A catalytic histidine, flanked by arginines, marks the site on SixA, a bacterial phosphohistidine phosphatase. The binder set against it is a helical miniprotein of 86 residues. All structures here are generated by a model, and every effect on binding is predicted from them rather than measured.

Target sequence: MDLILWRHADAEDGLPDPERKLTPKGRKQAERVAEWLRQRLPGKHAVLASPAARAQQTAEALLPNFKTVPALAPGARPKDILDAAGWPEREGTVVVVGHQPDLGRAAAYLIAGAAGSVSVKKGGLWWIASRTREEGNQTIVRAVISPDLL

Starting binder: SSPRLRRVQRRALRELRRLARRARRMGDAEHERVARFLRRERRRLARPGVSSATYLEALIGIKHTLQDHEFTDISVIERLIAELAA

Folding the sequences together gives this model.
Amino acid sequence: MDLILWRHADAEDGLPDPERKLTPKGRKQAERVAEWLRQRLPGKHAVLASPAARAQQTAEALLPNFKTVPALAPGARPKDILDAAGWPEREGTVVVVGHQPDLGRAAAYLIAGAAGSVSVKKGGLWWIASRTREEGNQTIVRAVISPDLL
Amino acid sequence: SSPRLRRVQRRALRELRRLARRARRMGDAEHERVARFLRRERRRLARPGVSSATYLEALIGIKHTLQDHEFTDISVIERLIAELAA
Repeated sequence: MDLILWRHADAEDGLPDPERKLTPKGRKQAERVAEWLRQRLPGKHAVLASPAARAQQTAEALLPNFKTVPALAPGARPKDILDAAGWPEREGTVVVVGHQPDLGRAAAYLIAGAAGSVSVKKGGLWWIASRTREEGNQTIVRAVISPDLL
Repeated sequence: SSPRLRRVQRRALRELRRLARRARRMGDAEHERVARFLRRERRRLARPGVSSATYLEALIGIKHTLQDHEFTDISVIERLIAELAA
């Protein structure tokens, strides 16, 4: 299984929080990363997004018919994210569009099995895979990228 | 409103001012935007008759905005949210 933890791009500041939309910069960030993903994602993949407008708009840059998952709203715990994605048993590639620090906590858990968090830049992602080996599952970091690297 | 609620509201306004000043001192355009947002919300919340529910909703959204800008010093905001939600 491949899991891509994709942070929403730069968003307007304001209230109400769920309605905060991407800035013009954020739209460019999302499109740049979406183009990078389109060149590397398998033809069939799932996209799951937080209900927040900024996450919805980020996901829209990649795929028009993604699934909205309420459990991915701001404050999602590592378990919420992993359960929504079907980690590690689900076959194929899943893209999760969500928030910091939620995604960074999930990534830290997957890599080290510990509490903590890693940085995920606005519009950036961690591409993590589970591979079945003779001694059980192996976790692999395939890529960490951000819009400023593309 | 109760004396307790008024104290929580005054603490919220003070903390928003502190955070806005901190954001401005970071000196870049991103944090200047955060400072303007925090000052705007402080002015709105300082108006007479603003309800506890409006404070709670605003502080939750401010927390998420601060997290979007990688602020780690949000413990006062979290405590105020907990007090208003109790």

The histidine is the target's His8, accompanied by Arg7, Arg20 and Arg54, with a loop running from Asp10 to Leu15 alongside. Each step makes changes to the parent, meaning the best binder so far, and is compared with it.

## Step 1: Glu41 and Asp68

The changes are Glu41 to Lys and Asp68 to His. Glu41 rests against the target's Leu15. Asp68 forms salt bridges with the target's Arg20 and Arg54, a hydrogen bond with His8 and a backbone hydrogen bond with Arg7.

Predicted affinity falls sharply, and the starting design remains the parent. The model cannot place the variant reliably. Removing a carboxylate from a pocket suited to phosphate is the likely cause, though Lys41 may contribute.

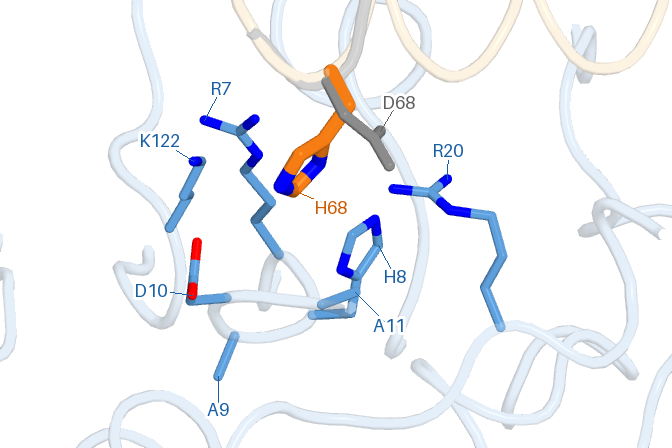
Asp68 to His, laid onto the parent's pose, with the old side chain gray, the new one orange and target residues, including Arg7, His8 and Arg20, blue. These views use one predicted model apiece and draw its polar contacts as dashes; the text counts only contacts that most of the models share.

## Step 2: Leu66 and Thr72

This step pairs Leu66 to Met, in the binder's third helix, with Thr72 to Asn, in the following loop. Neither old residue has a lasting contact with the target.

The result is a predicted gain, and both changes carry forward. The new side chains also stay off the target. Elsewhere, the binder's Arg40 gains a hydrogen bond to the backbone of target Asp13, and its Glu30 comes near the like-charged target Asp10. An indirect adjustment is possible, but the contacts give no clear explanation.

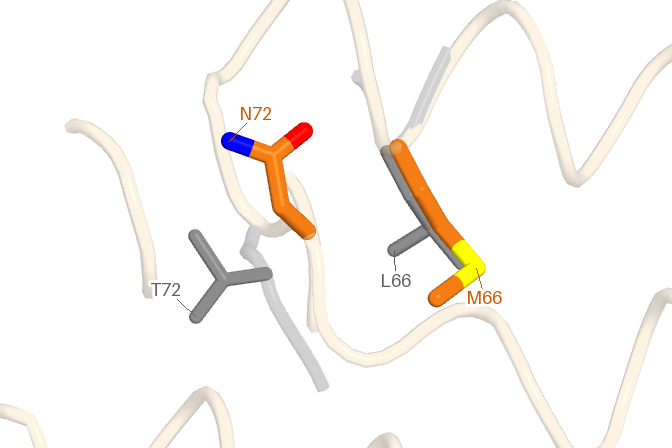
Leu66 to Met and Thr72 to Asn, with no target residue near enough to draw.

## Step 3: Thr65

Thr65 to Trp replaces a small third-helix residue that lies against the target's Asp13 and Arg20.

The modelled interaction gets much weaker, so the parent stays. Trp touches the same residues, but the binder's Phe37 and Arg40 lose their contacts with target Asp13. The indole is probably too bulky here and disturbs the fit nearby.

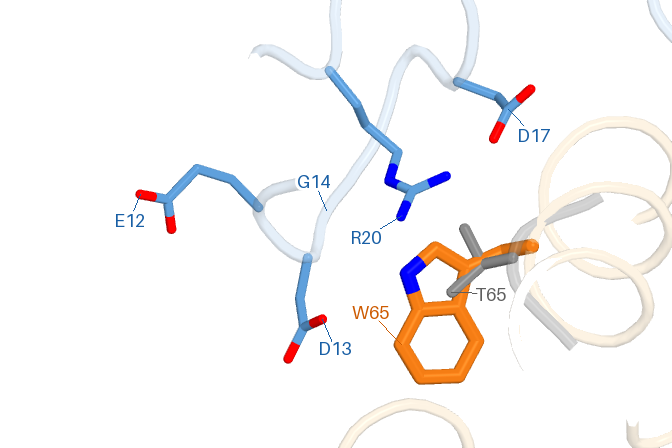
Thr65 to Trp beside the target's Asp13, Asp17 and Arg20.

## Step 4: Asp68 and His69

Asp68 to Gln comes with His69 to Trp. Asp68 pairs with the target's Arg20 and Arg54, while His69 leans on target Asp13 and hydrogen bonds to it and to Lys122.

By the model, this variant is far less likely to bind, and it is dropped. No dependable pose emerges. Gln lacks the charge that suits the arginines, and Trp may crowd the space His occupies; either could be responsible.

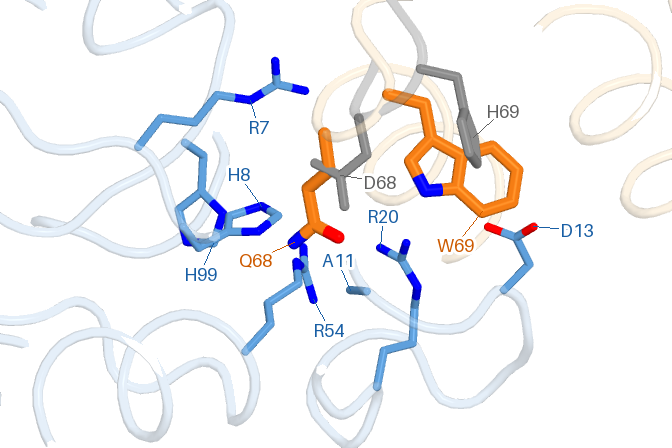
Asp68 to Gln and His69 to Trp, laid onto the parent's pose near the target's His8, Asp13, Arg20 and Arg54.

## Step 5: His69

His69 to Lys alters the residue that links the target's Asp13 and Lys122 through hydrogen bonds.

A large predicted loss follows, and His stays. Lys makes a salt bridge with target Asp13 but puts a positive charge beside target Lys122. The binder's Arg33 also loses its hold on the target's Asp10 and Ala11. Histidine can donate and accept hydrogen bonds at once, which likely suits a spot between opposite charges better than a cation does.

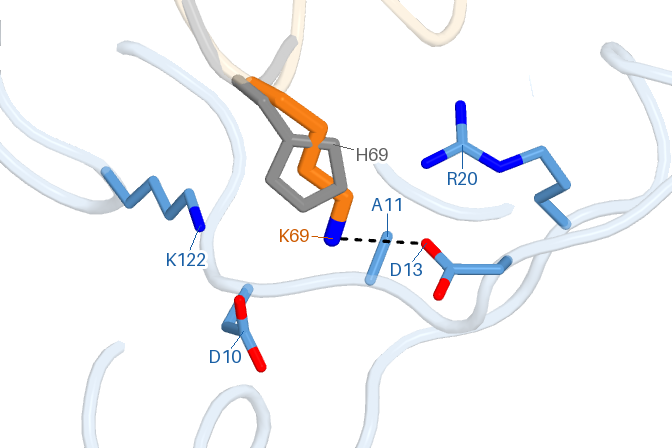
His69 to Lys among the target's Asp10, Ala11, Asp13 and Lys122.

## Step 6: Asp68 and His69

Here the changes are Asp68 to Trp and His69 to Asp. In the parent, Asp68 engages the target's His8 and its arginines, and His69 spans the target's Asp13 and Lys122.

The pair is predicted to be very harmful and is not kept. The model finds no convincing arrangement for the complex. An acid at position 69 apparently cannot rescue the design, perhaps because it faces target Asp13 while Trp obstructs the pocket.

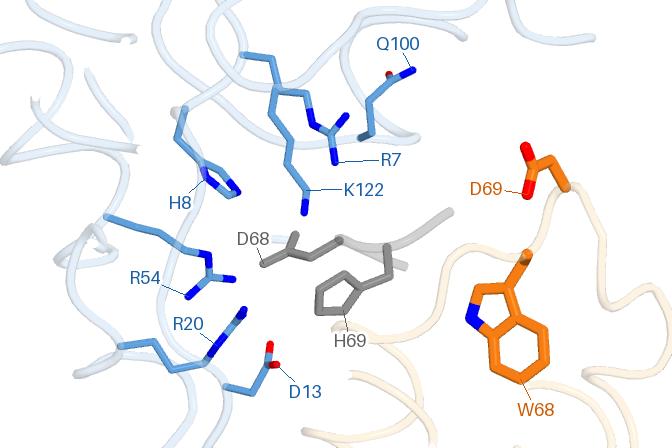
Asp68 to Trp and His69 to Asp, laid onto the parent's pose by the target's His8, Asp13, Arg20, Arg54 and Lys122.

## Step 7: Gly61

Gly61 to Tyr adds a ring where the third helix only grazes the target's Leu15 and Asp17.

Predicted affinity falls steeply, leaving the parent in place. Tyr lies against the target's Gly14, Leu15, Asp17 and Arg20 and hydrogen bonds to the Gly14 backbone. However, the binder's Arg33 and Arg40 lose their bonds to target Asp13, and its Phe37 leaves target Gly14. The ring seems to win its contacts at the expense of more useful ones.

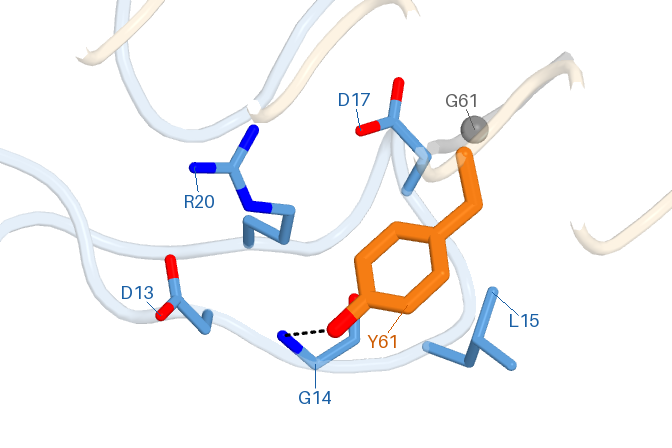
Gly61 to Tyr with the target's Gly14, Leu15, Asp17 and Arg20.

## Step 8: Thr65

Thr65 to Val exchanges a hydroxyl for a methyl group on the side chain touching the target's Asp13 and Arg20.

The modelled interaction gets stronger, and Val65 joins the parent. Its partners are the same as before. Val keeps the compact, branched shape that Trp lacks, and may cost less to bury than Thr, whose hydroxyl has no hydrogen bond with the target.

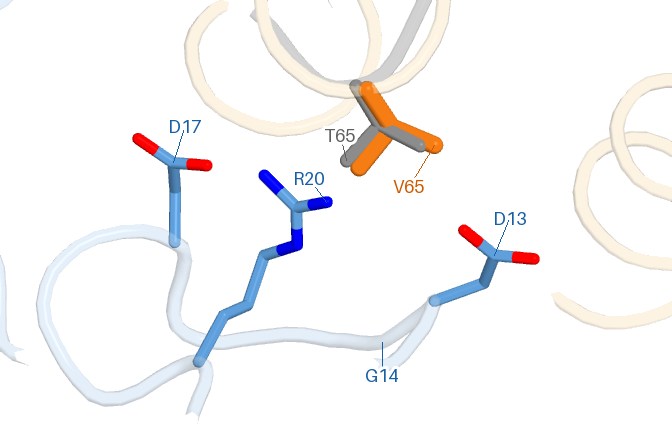
Thr65 to Val next to the target's Asp13, Asp17 and Arg20.

## Step 9: Arg33

The change is Arg33 to Tyr, in the second helix. Arg33 forms salt bridges with the target's Asp10 and Asp13 and a hydrogen bond with the Ala11 backbone, while sitting near the like-charged Lys122.

This brings a large predicted loss, and Arg is retained. Tyr touches and hydrogen bonds to target Asp13 alone, and the binder's Phe37 slips off the target's Gly14 and Leu15. A neutral ring probably cannot replace a cation that reaches across this acidic loop.

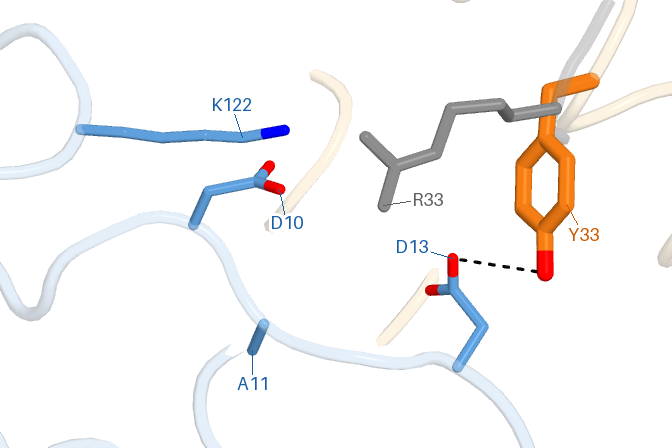
Arg33 to Tyr facing the target's Asp10, Ala11, Asp13 and Lys122.

## Step 10: Arg44 and Glu70

Arg44 to Leu is combined with Glu70 to Asp. Arg44 has no regular partner on the target, whereas Glu70 forms a salt bridge with target Arg7.

Predicted affinity rises, and both changes enter the parent. Asp70 keeps the salt bridge, Leu44 stays clear of the target, and the binder's Arg40 loses its hydrogen bond to target Asp13. The shorter acid may give up less flexibility on pairing, but the effects of the two changes cannot be separated.

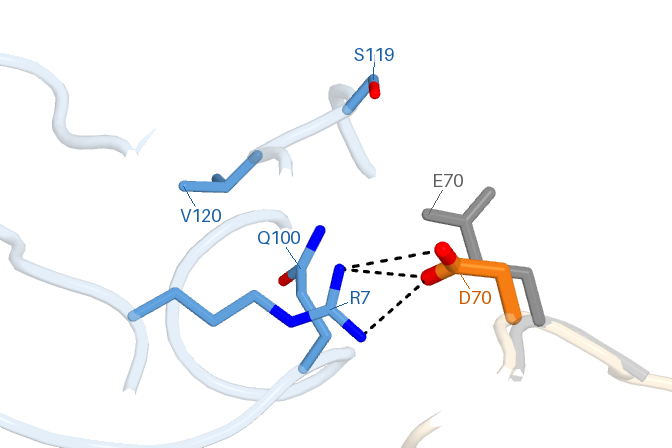
Glu70 to Asp near the target's Arg7, Gln100, Ser119 and Val120.

## Step 11: Phe37

Phe37 to Asn removes a ring that covers the target's Asp13, Gly14 and Leu15.

The change is predicted to be harmless but no improvement, so Phe stays. Asn touches target Asp13 and hydrogen bonds to the Gly14 backbone, while the binder's His69 no longer rests on Asp13. The new polar contact may offset the lost packing.

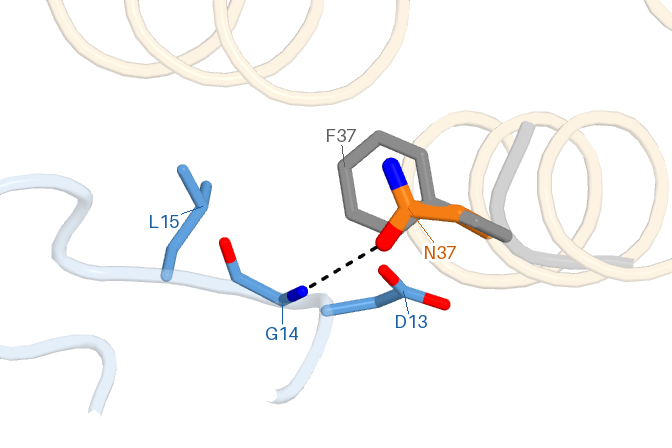
Phe37 to Asn over the target's Asp13, Gly14 and Leu15.

## Step 12: Phe37 and Ala58

Phe37 to Arg accompanies Ala58 to Phe. Phe37 lies along the target's Asp13 to Leu15, and Ala58 just brushes that leucine.

The modelled interaction becomes far weaker, and neither change is kept. Arg37 contacts the target's Gly14 and Leu15 without pairing with Asp13, and Phe58 also presses on Leu15. Crowding around the leucine is plausible, though either change could be the cause.

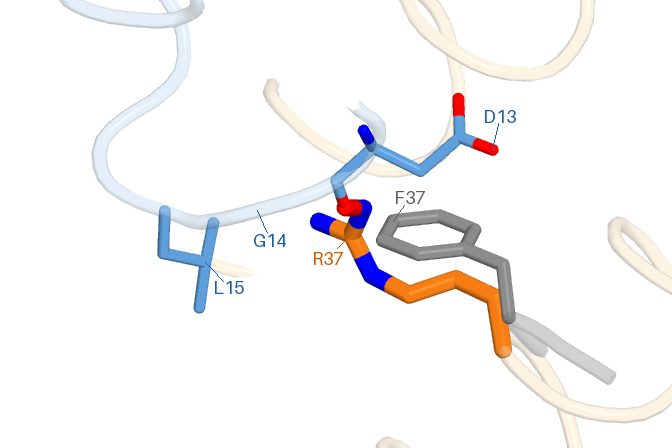
Phe37 to Arg alongside the target's Asp13, Gly14 and Leu15.

## Step 13: Arg22

Arg22 to Ala trims a first-helix residue that makes no sustained contact with the target.

Predicted affinity is about level, and the parent stands. Ala makes no contact either, as fits a position away from the interface.

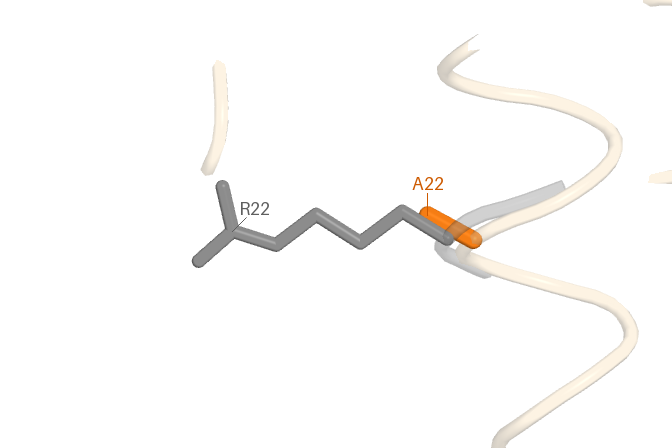
Arg22 to Ala, with no target residue within drawing range.

## Step 14: Phe37 and Ile62

The changes are Phe37 to Tyr and Ile62 to Ala. Phe37 sits on the target's Asp13, Gly14 and Leu15, the last of which Ile62 scarcely reaches.

By the model, the variant is about as likely to bind as the parent, which is retained. Tyr still touches the target's Asp13 and Gly14 and adds a hydrogen bond to the Gly14 backbone. Binder positions 37, 41 and 62 all lose touch with target Leu15, so gains and losses may cancel.

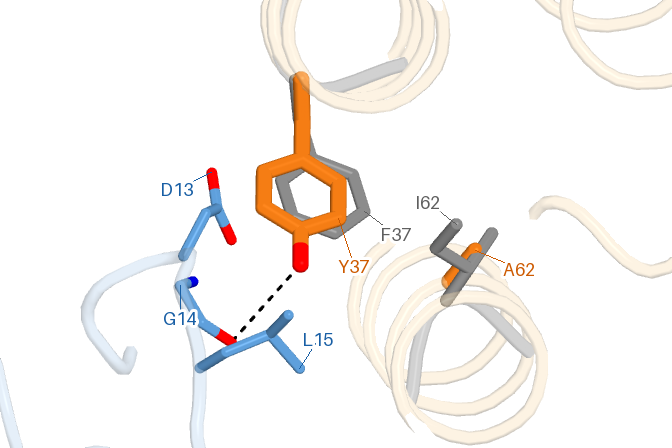
Phe37 to Tyr and Ile62 to Ala around the target's Asp13, Gly14 and Leu15.

## Step 15: Glu30 and His69

Glu30 to Lys is paired with His69 to Tyr. Glu30 forms a salt bridge with target Lys122 and lies near target Asp10; His69 hydrogen bonds to the target's Asp13 and Lys122.

The predicted loss is large, and the variant is set aside. Lys30 finds no stable partner, and Tyr69 keeps only the contacts with Asp13. Leaving target Lys122 without these partners is a likely reason, and both changes have a part in that.

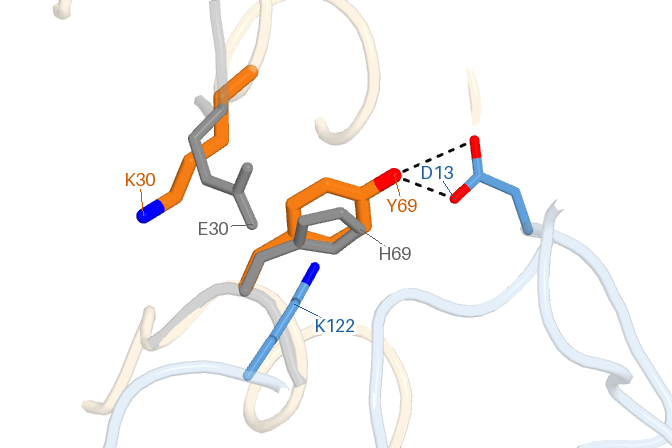
His69 to Tyr and Glu30 to Lys with the target's Asp13 and Lys122.

## Step 16: Asp68 and His69

Asp68 to Asn and His69 to Asn place amides at both positions. Asp68 contacts the target's Arg7, His8, Arg20 and Arg54, and His69 its Asp13 and Lys122.

Predicted affinity falls a long way, and the parent is unchanged. The hydrogen bonds survive at both positions, but the salt bridges to the target's Arg20 and Arg54 disappear, as does the packing of position 69 on target Asp13. This suggests that hydrogen bonds cannot substitute for the charge at position 68, although Asp68 is never changed alone.

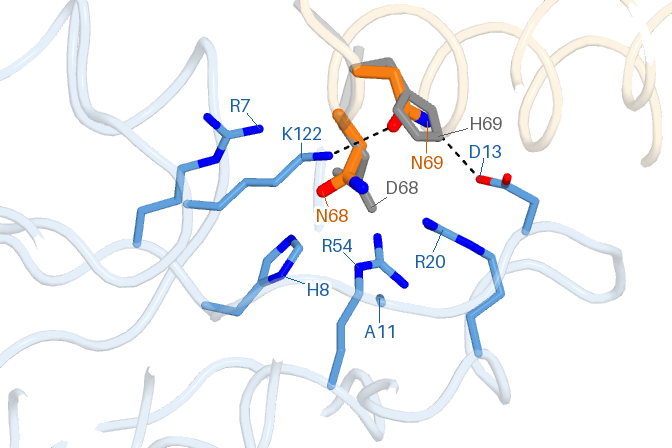
Asp68 to Asn and His69 to Asn amid the target's His8, Asp13, Arg20, Arg54 and Lys122.

## What the predictions favor

The best design is the one from step 10, a large predicted gain over the start with a confidently modelled interface. It carries Leu66 to Met, Thr72 to Asn, Thr65 to Val, Arg44 to Leu and Glu70 to Asp.

Final binder: SSPRLRRVQRRALRELRRLARRARRMGDAEHERVARFLRRERRLLARPGVSSATYLEALIGIKHVMQDHDFNDISVIERLIAELAA

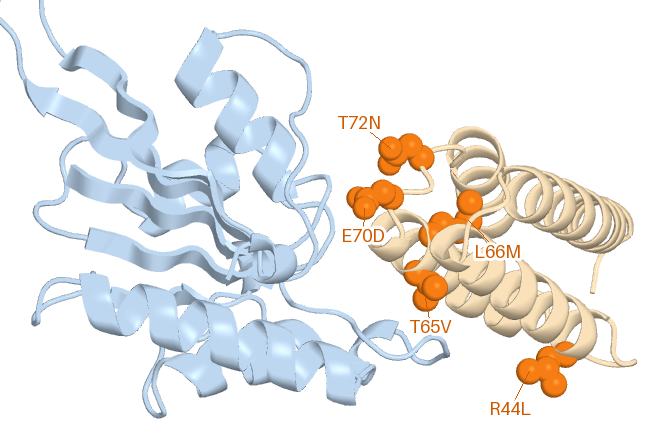
The final complex, with the target pale blue, the binder pale orange and the side chains that differ from the start as orange spheres.

The predictions favor a binder that matches the site's charges. Its Asp68 offers a carboxylate to the target's His8, Arg20 and Arg54, and an acid at position 70 pairs with target Arg7. Its Arg33 supplies a cation for the target's Asp10 and Asp13. Its His69 bridges the target's Asp13 and Lys122, and its Glu30 also pairs with that lysine.

Where the third helix runs close to the target, the model prefers small residues: Gly at 61 and a compact, nonpolar Val at 65. Binder position 37 is more permissive, accepting Phe, Asn or, alongside Ala62, Tyr.

The predictions argue against bulky rings at binder positions 61 and 65, a positive charge at 69, the combination of Arg37 with Phe58, and changes that remove the charge at 33 or 68. Added contacts appear to be a poor trade when they displace the existing salt bridges.